# Exploring a minibinder's interface with a DUF4352 protein

The starting design is a 77-residue minibinder with four strands and two helices, set against a DUF4352 domain-containing protein from a Micrococcales bacterium.

Target sequence: MFGLASVLTLSGCGLFGGDGSDKSETDASPSASFVDKSFTLNRELNISKRHPNGTVLEITALNVKGRVINVDAEFFNSGGESIEIQLDGSEALRLKDNVGGFYRLVPPEDVSGNLIEIAQGESVGGTWSFLGPLASGATSLTFSVNMLGDESDPDQFDSAVQPEFYIDMPLQ

Starting binder: MRYYGRDPDEDPSERVERRLRRYRVVLTVDVFPNGDIWVDGFYVPADSDDYDGRIYGSYRKVTPEELLELIREAAAR

Predicted starting complex, target first:
Amino acid sequence: MFGLASVLTLSGCGLFGGDGSDKSETDASPSASFVDKSFTLNRELNISKRHPNGTVLEITALNVKGRVINVDAEFFNSGGESIEIQLDGSEALRLKDNVGGFYRLVPPEDVSGNLIEIAQGESVGGTWSFLGPLASGATSLTFSVNMLGDESDPDQFDSAVQPEFYIDMPLQ
Amino acid sequence: MRYYGRDPDEDPSERVERRLRRYRVVLTVDVFPNGDIWVDGFYVPADSDDYDGRIYGSYRKVTPEELLELIREAAAR
């Protein structure tokens, strides 16, 4: 994350910067998605994607409650060698929304390292939790695996060991 | 097949919230020249003087009102 903008500590004076623009109200931000602990969103999904190395990703649900974004997903290694799912670093499993926000994985307590290895013929799955709250104006979330940036060319999804996935999940 | 989380009947959101009760919140705010505000949040174990054991949150655009609510929620923990 690289912001070149000035970092400002709030001091409580002139909260909006005073330029007189009212454009900040145009998207009618759903305040419930930002701070409402009772906010919920539940979507059943039926997404299945095979990586060229034989890894199959299935995403079956997206469930948001308050600031926690939960994705039910399973990785199955049908390939010929062990694969890795990165959990930390610049290519870590994460969510991205369509308005520029991104959401990092809550590290699973059962994993002691920065990645998960999946042996040939095995599956790893369950609920993957990411920290929100979901940004106002978001209409989709992308489930990003082993990727640094936005998907640009599926022919570059060719890693033998760290299968790349970039899967759009609609919120509505 | 391996599952993350040992109890598939447990509400995963409550599990996360229970874990974070022992964390303090650090908010980093980027204010851009055009007036856009972006916030990045971190959870740091409350007894840590450095950032060891941190859990990274989200980086997203907020309105001034939403930023104030984030601060209020953090202060009310």

The binder's first strand pairs with the target's backbone at S123 and G125. Its first helix lies across target V68, V106 and L131, forming salt bridges with nearby K65 and R67, while its fourth strand pairs with target F102. All structures and outcomes here are computed, not measured.

## 1. Y4I

Binder Y4, in the first strand, touches target P108, V111, I116, V124 and W128 and shares a backbone hydrogen bond with G125. For mutant Y4I, predicted affinity is similar to that of the starting design, which stays in place.

The binder shifts, and isoleucine retains target P108, V124 and W128 while pairing with G125 and T127. The aromatic ring appears dispensable.

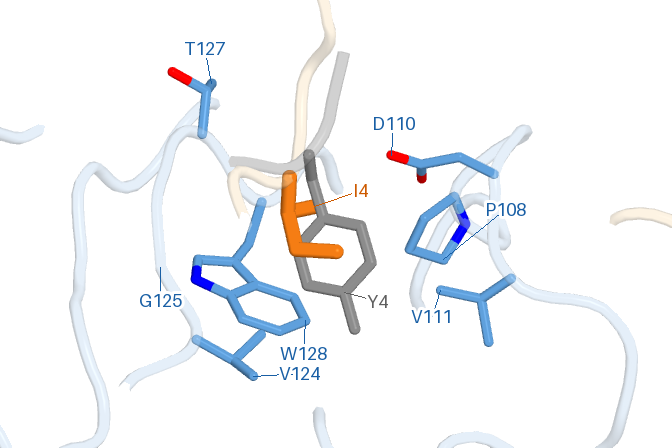
Y4I near target P108, V124 and W128, with the old side chain gray, the new one orange and target residues blue. Throughout, dashed lines are the polar contacts of just the one model drawn; the discussion ignores those that don't recur across predictions.

## 2. E17R

Binder E17, in the first helix, forms a salt bridge with target R67. The predicted effect of E17R on binding is negative, and it is dropped.

The new arginine finds no lasting partner, although binder E73 now pairs with target R67. The likely problem is a positive charge where a complementary negative one used to sit.

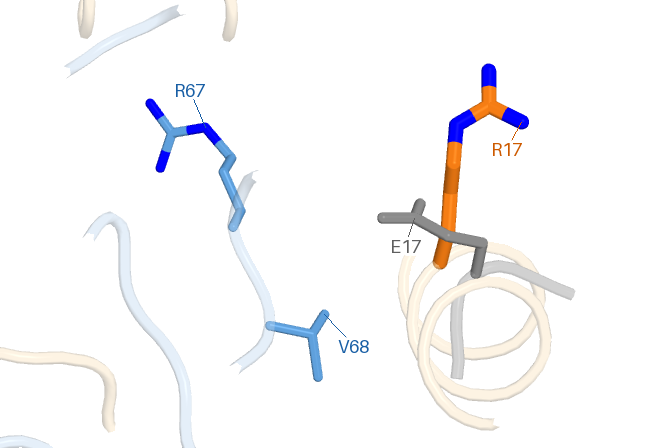
E17R beside target R67 and V68.

## 3. Y4L

The binder is altered at Y4 again, with leucine replacing the ring that lies among target P108, V124 and W128. Its modelled grip stays about as it was, and tyrosine is retained.

Leucine touches target G125 and W128 and preserves the backbone bond to G125. The tyrosine's wider reach seems to add little.

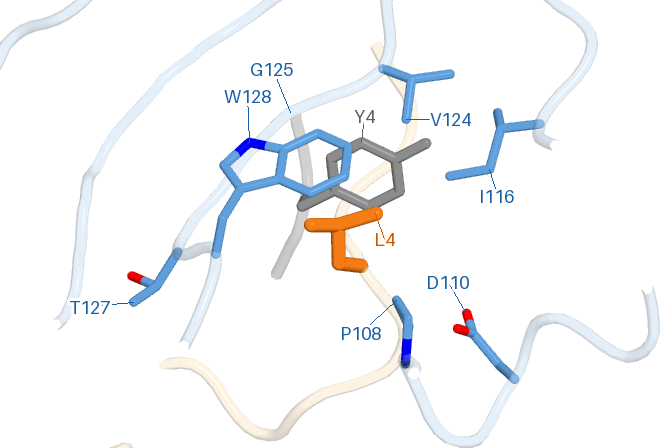
Y4L among target P108, V124, G125 and W128.

## 4. R6Q and Y56F

Both binder positions are in loops: R6 has no regular partner, and Y56 rests against target R104. Introducing R6Q and Y56F is predicted to leave binding about intact, and neither is kept.

Glutamine grazes target G126 and T127, while phenylalanine settles against V106, P107 and L131. That hydrophobic contact may be offset by losses, including the hydrogen bond from binder G57 to target R104.

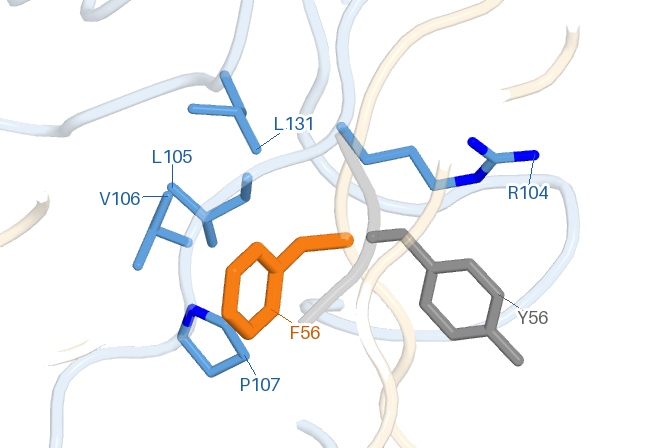
Y56F with target R104, V106, P107 and L131.

## 5. R19I and F32Y

Binder R19, in the first helix, hydrogen-bonds to the backbone of target P107 and leans on E109. Binder F32, in the second strand, makes no consistent contact. With R19I and F32Y, predicted affinity is lower than for the best design so far.

The binder moves, with isoleucine still touching target E109 and tyrosine brushing S11. Losing the bond to P107 is a plausible cost, though this mutant cannot separate the replacements.

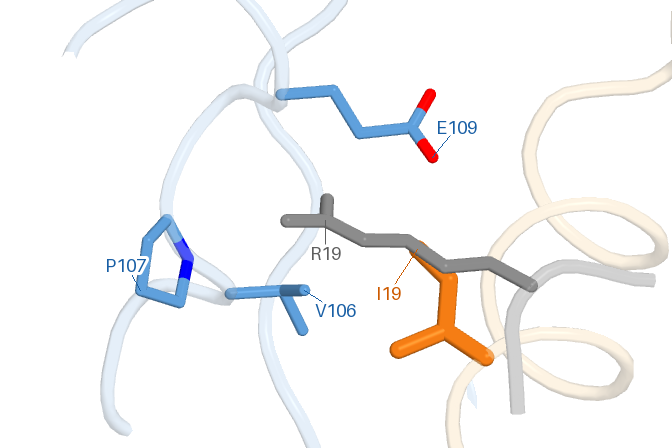
R19I near target V106, P107 and E109.

## 6. R19L

Here binder R19, the partner of target P107 and E109, changes alone. The computed effect of R19L on binding is strongly negative, so arginine stays.

The mutant cannot be placed reliably on the target, leaving its contacts unknown. Neither leucine nor isoleucine offers a positive charge or a side-chain hydrogen bond, which suggests that arginine's polar tip matters.

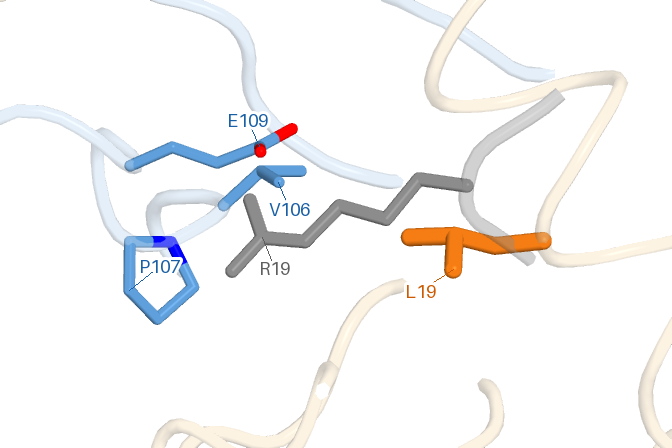
R19L overlaid on the earlier design's pose, near target V106, P107 and E109.

## 7. V25L

The binder is altered by V25L, at a second-strand position with no persistent target contact. Its predicted grip tightens, making this the best design so far.

Binder L25, L27 and V29 now form backbone hydrogen bonds with target G12, L10 and L8, respectively, and binder P33 touches target L4. Leucine may act indirectly, encouraging the strand to pair with the target's N-terminal segment.

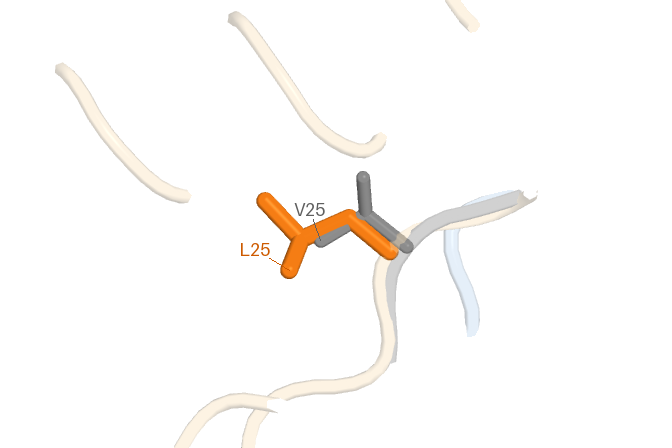
V25L, with no target residue near enough to be drawn.

## 8. V16F and R72F

Binder V16, in the first helix, nestles against target V68 and V106, while binder R72, in the second, has no stable partner. The mutant carrying V16F and R72F has far lower predicted affinity than the best design so far.

Phenylalanine at position 16 also reaches target L131, but the pose changes and binder L20 loses that same residue. Binder F72 remains unengaged. Crowding at position 16 is plausible, although R72F may contribute.

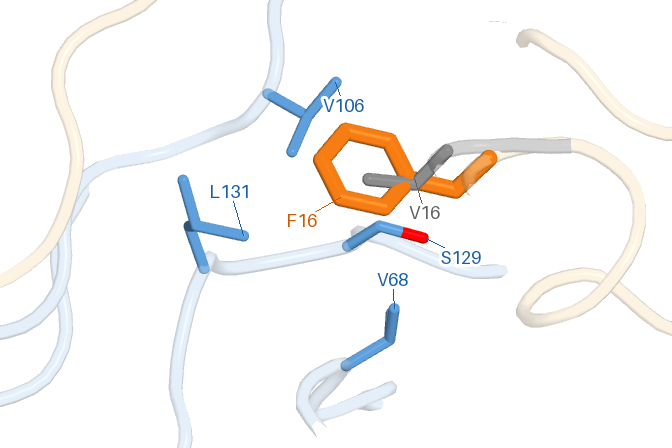
V16F among target V68, V106, S129 and L131.

## 9. D30E

Binder D30, in the second strand, lightly brushes target A5, S6 and V7. The predicted effect of D30E on binding is negative, and it is set aside.

Glutamate holds no regular contact, the binder shifts, and binder L25 loses its backbone bond to target G12. Since the charge is unchanged, the extra length may disturb the strand pairing.

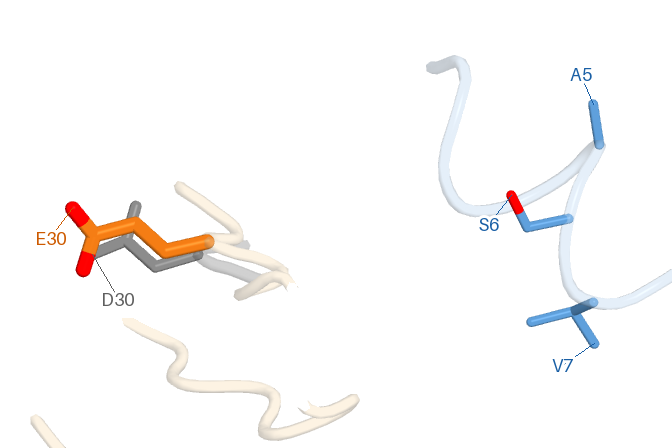
D30E beside target A5, S6 and V7.

## 10. A75L

The binder is altered by A75L, in the second helix, where alanine just reaches target G12 and L15. Its modelled grip loosens greatly, so alanine stays.

Leucine makes no lasting target contact, and the salt bridge from binder E73 to target R67 disappears. The added bulk might unsettle the helix's position, but the contacts do not fully explain so large a drop.

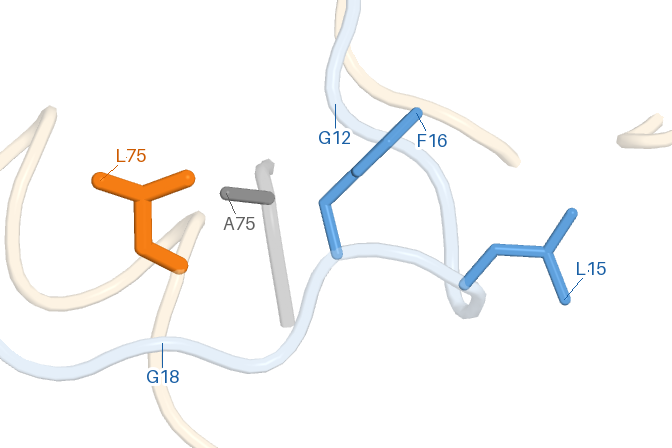
A75L with target G12, L15, F16 and G18.

## 11. V31D

Binder V31, in the second strand, shares a backbone hydrogen bond with target S6. Introducing V31D is expected to lower binding, and it is not kept.

That bond vanishes, along with the pairing of binder L25, L27 and V29 to the target. Aspartate is a much poorer strand former than valine, which could explain why the whole stretch lets go.

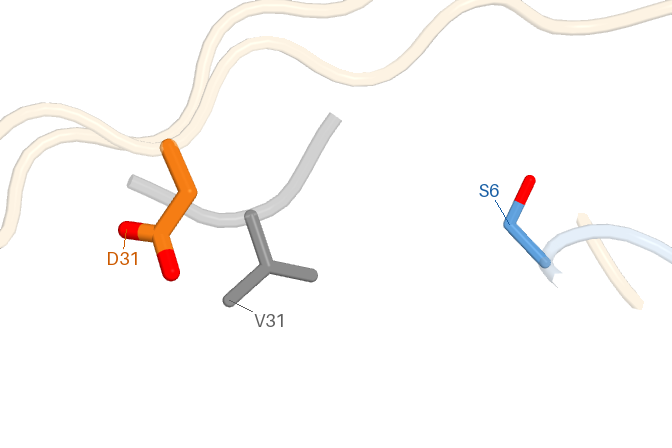
V31D next to target S6.

## 12. E65H

Binder E65 sits in the second helix without a consistent target partner. For mutant E65H, predicted affinity is lower than for the best design so far.

Histidine finds no partner either, and binder P33 loses touch with target L4. These contacts offer no clear explanation.

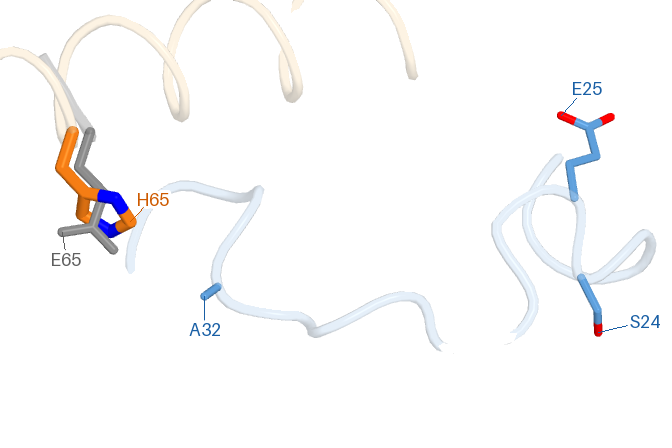
E65H with target S24, E25 and A32.

## 13. V16W and Y59T

Binder V16 touches target V68 and V106, while binder Y59, in the fourth strand, lies against target F102 and pairs with its backbone. The predicted effect of V16W with Y59T is strongly negative, and both are discarded.

Both positions keep their partners, and threonine adds a hydrogen bond to target R104. However, the binder shifts and its R19 loses target P107 and E109. Bulk at position 16 is again a suspect, though not tested alone.

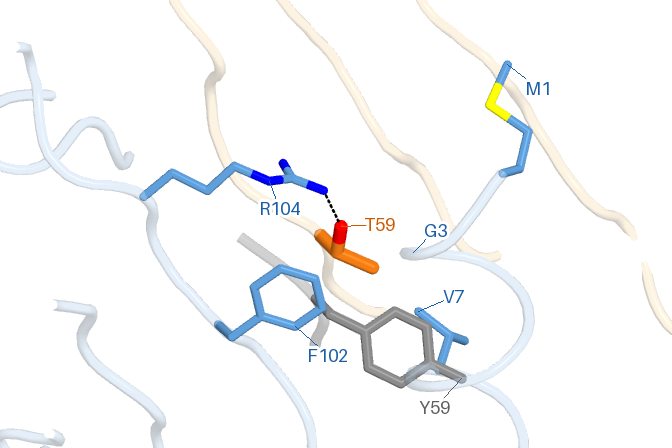
Y59T near target F102 and R104.

## 14. R60Q

The binder is altered by R60Q, replacing a fourth-strand arginine that touches target P133 and A135 and hydrogen-bonds to the P133 backbone. Its predicted grip tightens, and R60Q joins V25L in the best design so far.

Glutamine preserves that bond and meets target F34. Binder V62 also reaches F34, and binder E69 bonds to the target backbone at F34 and V35, while binder L25 releases target G12. The shorter, neutral side chain may let the target's F34 loop approach.

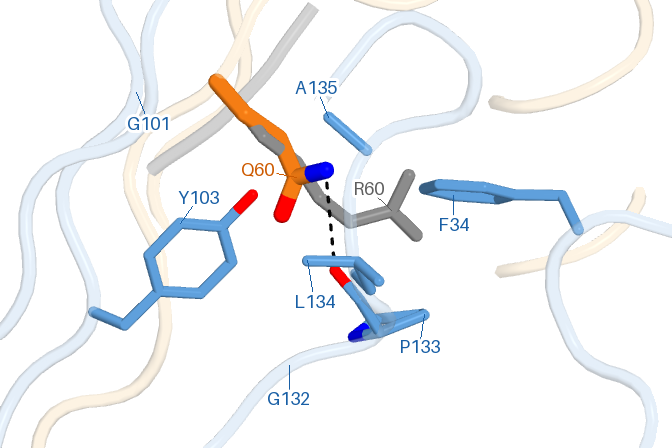
R60Q among target F34, Y103, P133 and A135.

## 15. E14T and S58P

Binder E14, in the first helix, forms a salt bridge with target K65, and binder S58, in a loop, rests on target Y103 and G132. Introducing E14T and S58P is predicted to raise binding, and both are carried forward.

Threonine only skims target K65, while proline keeps serine's partners. Binder R21 gains target S29, and binder E69 and L70 gain A32, though some contacts with target F34 go. Proline may stiffen the binder's loop helpfully, but neither replacement can be credited alone.

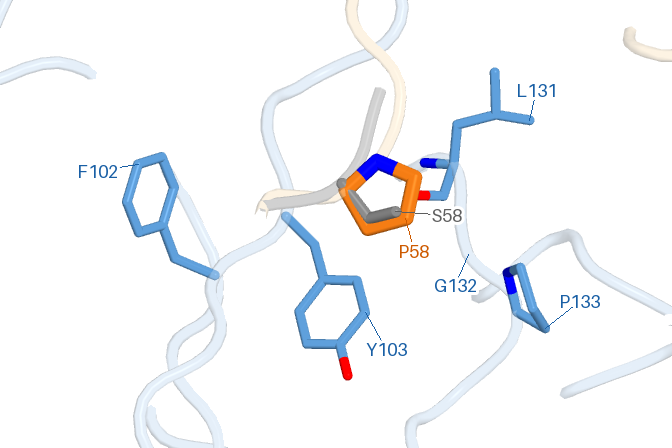
S58P near target Y103 and G132, with the old binder overlaid on the new pose.

## 16. Y56E and Y59K

Binder Y56 rests on target R104, and binder Y59 on target F102. With Y56E and Y59K, predicted affinity is lower than for the best design so far.

Glutamate makes a salt bridge with R104, while lysine keeps only the backbone bond to F102. The binder shifts, losing contacts from its R21 and E69 to the target loop around A32. The new charge pair may not repay the lost aromatic packing.

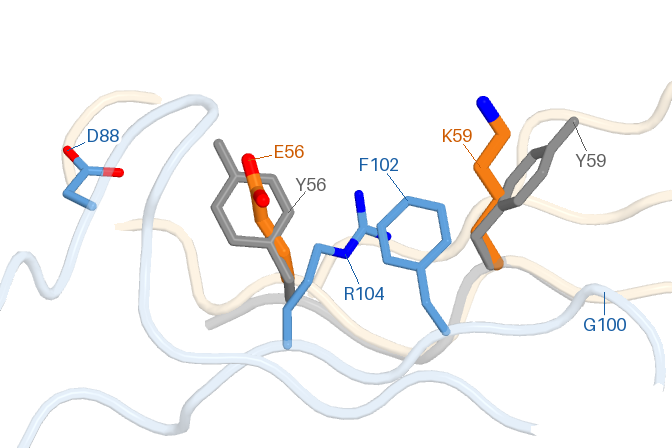
Y56E and Y59K with target D88, G100, F102 and R104.

## 17. R2H and Y4A

In the binder's first strand, R2 hydrogen-bonds to the target backbone at E117, S123 and G125. Binder Y4 pairs with target G125 and T127 and touches the patch around P108 and V124. The predicted effect of R2H with Y4A is roughly neutral, and neither is adopted.

Histidine only grazes target G125 and G126, and alanine scarcely reaches T127. This strand apparently contributes less than its extensive contacts suggest.

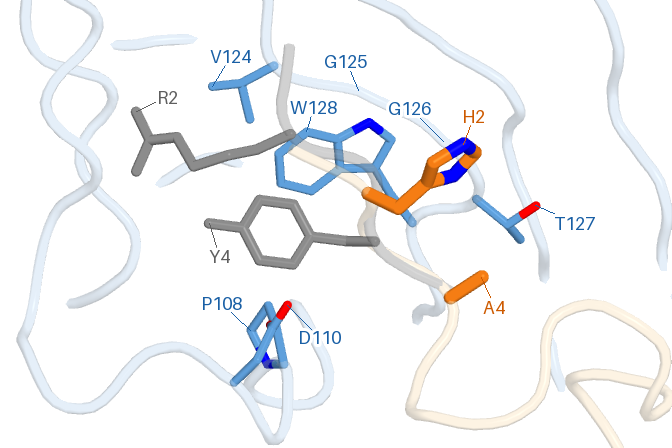
R2H and Y4A near target P108, V124, G125 and T127.

## 18. R21T

The binder is altered by R21T, in the first helix, where arginine bonds to the backbone of target E25 and touches D27 and S29. Its modelled grip is essentially unchanged, and arginine stays.

Threonine sits against target A28 and S29, suggesting that this contact needs neither length nor charge.

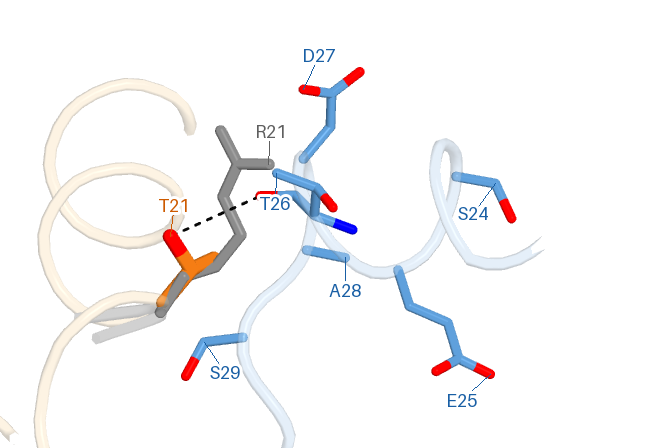
R21T beside target E25, D27, A28 and S29.

## The resulting design and what the target wants

The best design overall carries E14T, V25L, S58P and R60Q. It is predicted to bind far better than the start, with a confidently modelled interface.

Final binder: MRYYGRDPDEDPSTRVERRLRRYRLVLTVDVFPNGDIWVDGFYVPADSDDYDGRIYGPYQKVTPEELLELIREAAAR

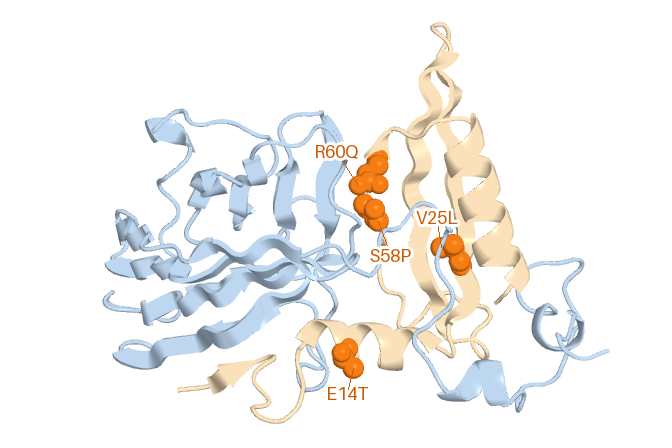
The final complex, with the target pale blue, the binder pale orange and side chains that differ from the start as orange spheres.

In the binder's first helix, the predictions favor an acidic residue at 17 facing target R67, and arginine at 19 reaching the backbone of target P107. Binder V16 and L20 cover the hydrophobic patch of target V68, V106 and L131. A compact side chain looks safest at 16, although aromatics there appear only alongside other replacements.

Around the fourth strand, they favor glutamine at binder position 60, bonding to target Y103 and P133, and proline at 58 in combination with threonine at 14. Keeping aromatics at 56 and 59 seems prudent. In the final model, binder E69, L70 and E73 also hold the target loop from P30 to F34.

Leucine at binder position 25 is favored, though the N-terminal strand pairing that arrives with it is absent from the final interface. Positions 2, 4 and 21 tolerate the replacements tried. The predictions argue against reversing the charge at 17, an aliphatic residue at 19, glutamate at 30, aspartate at 31, histidine at 65 and leucine at 75, even though several of these positions make little direct contact with the target.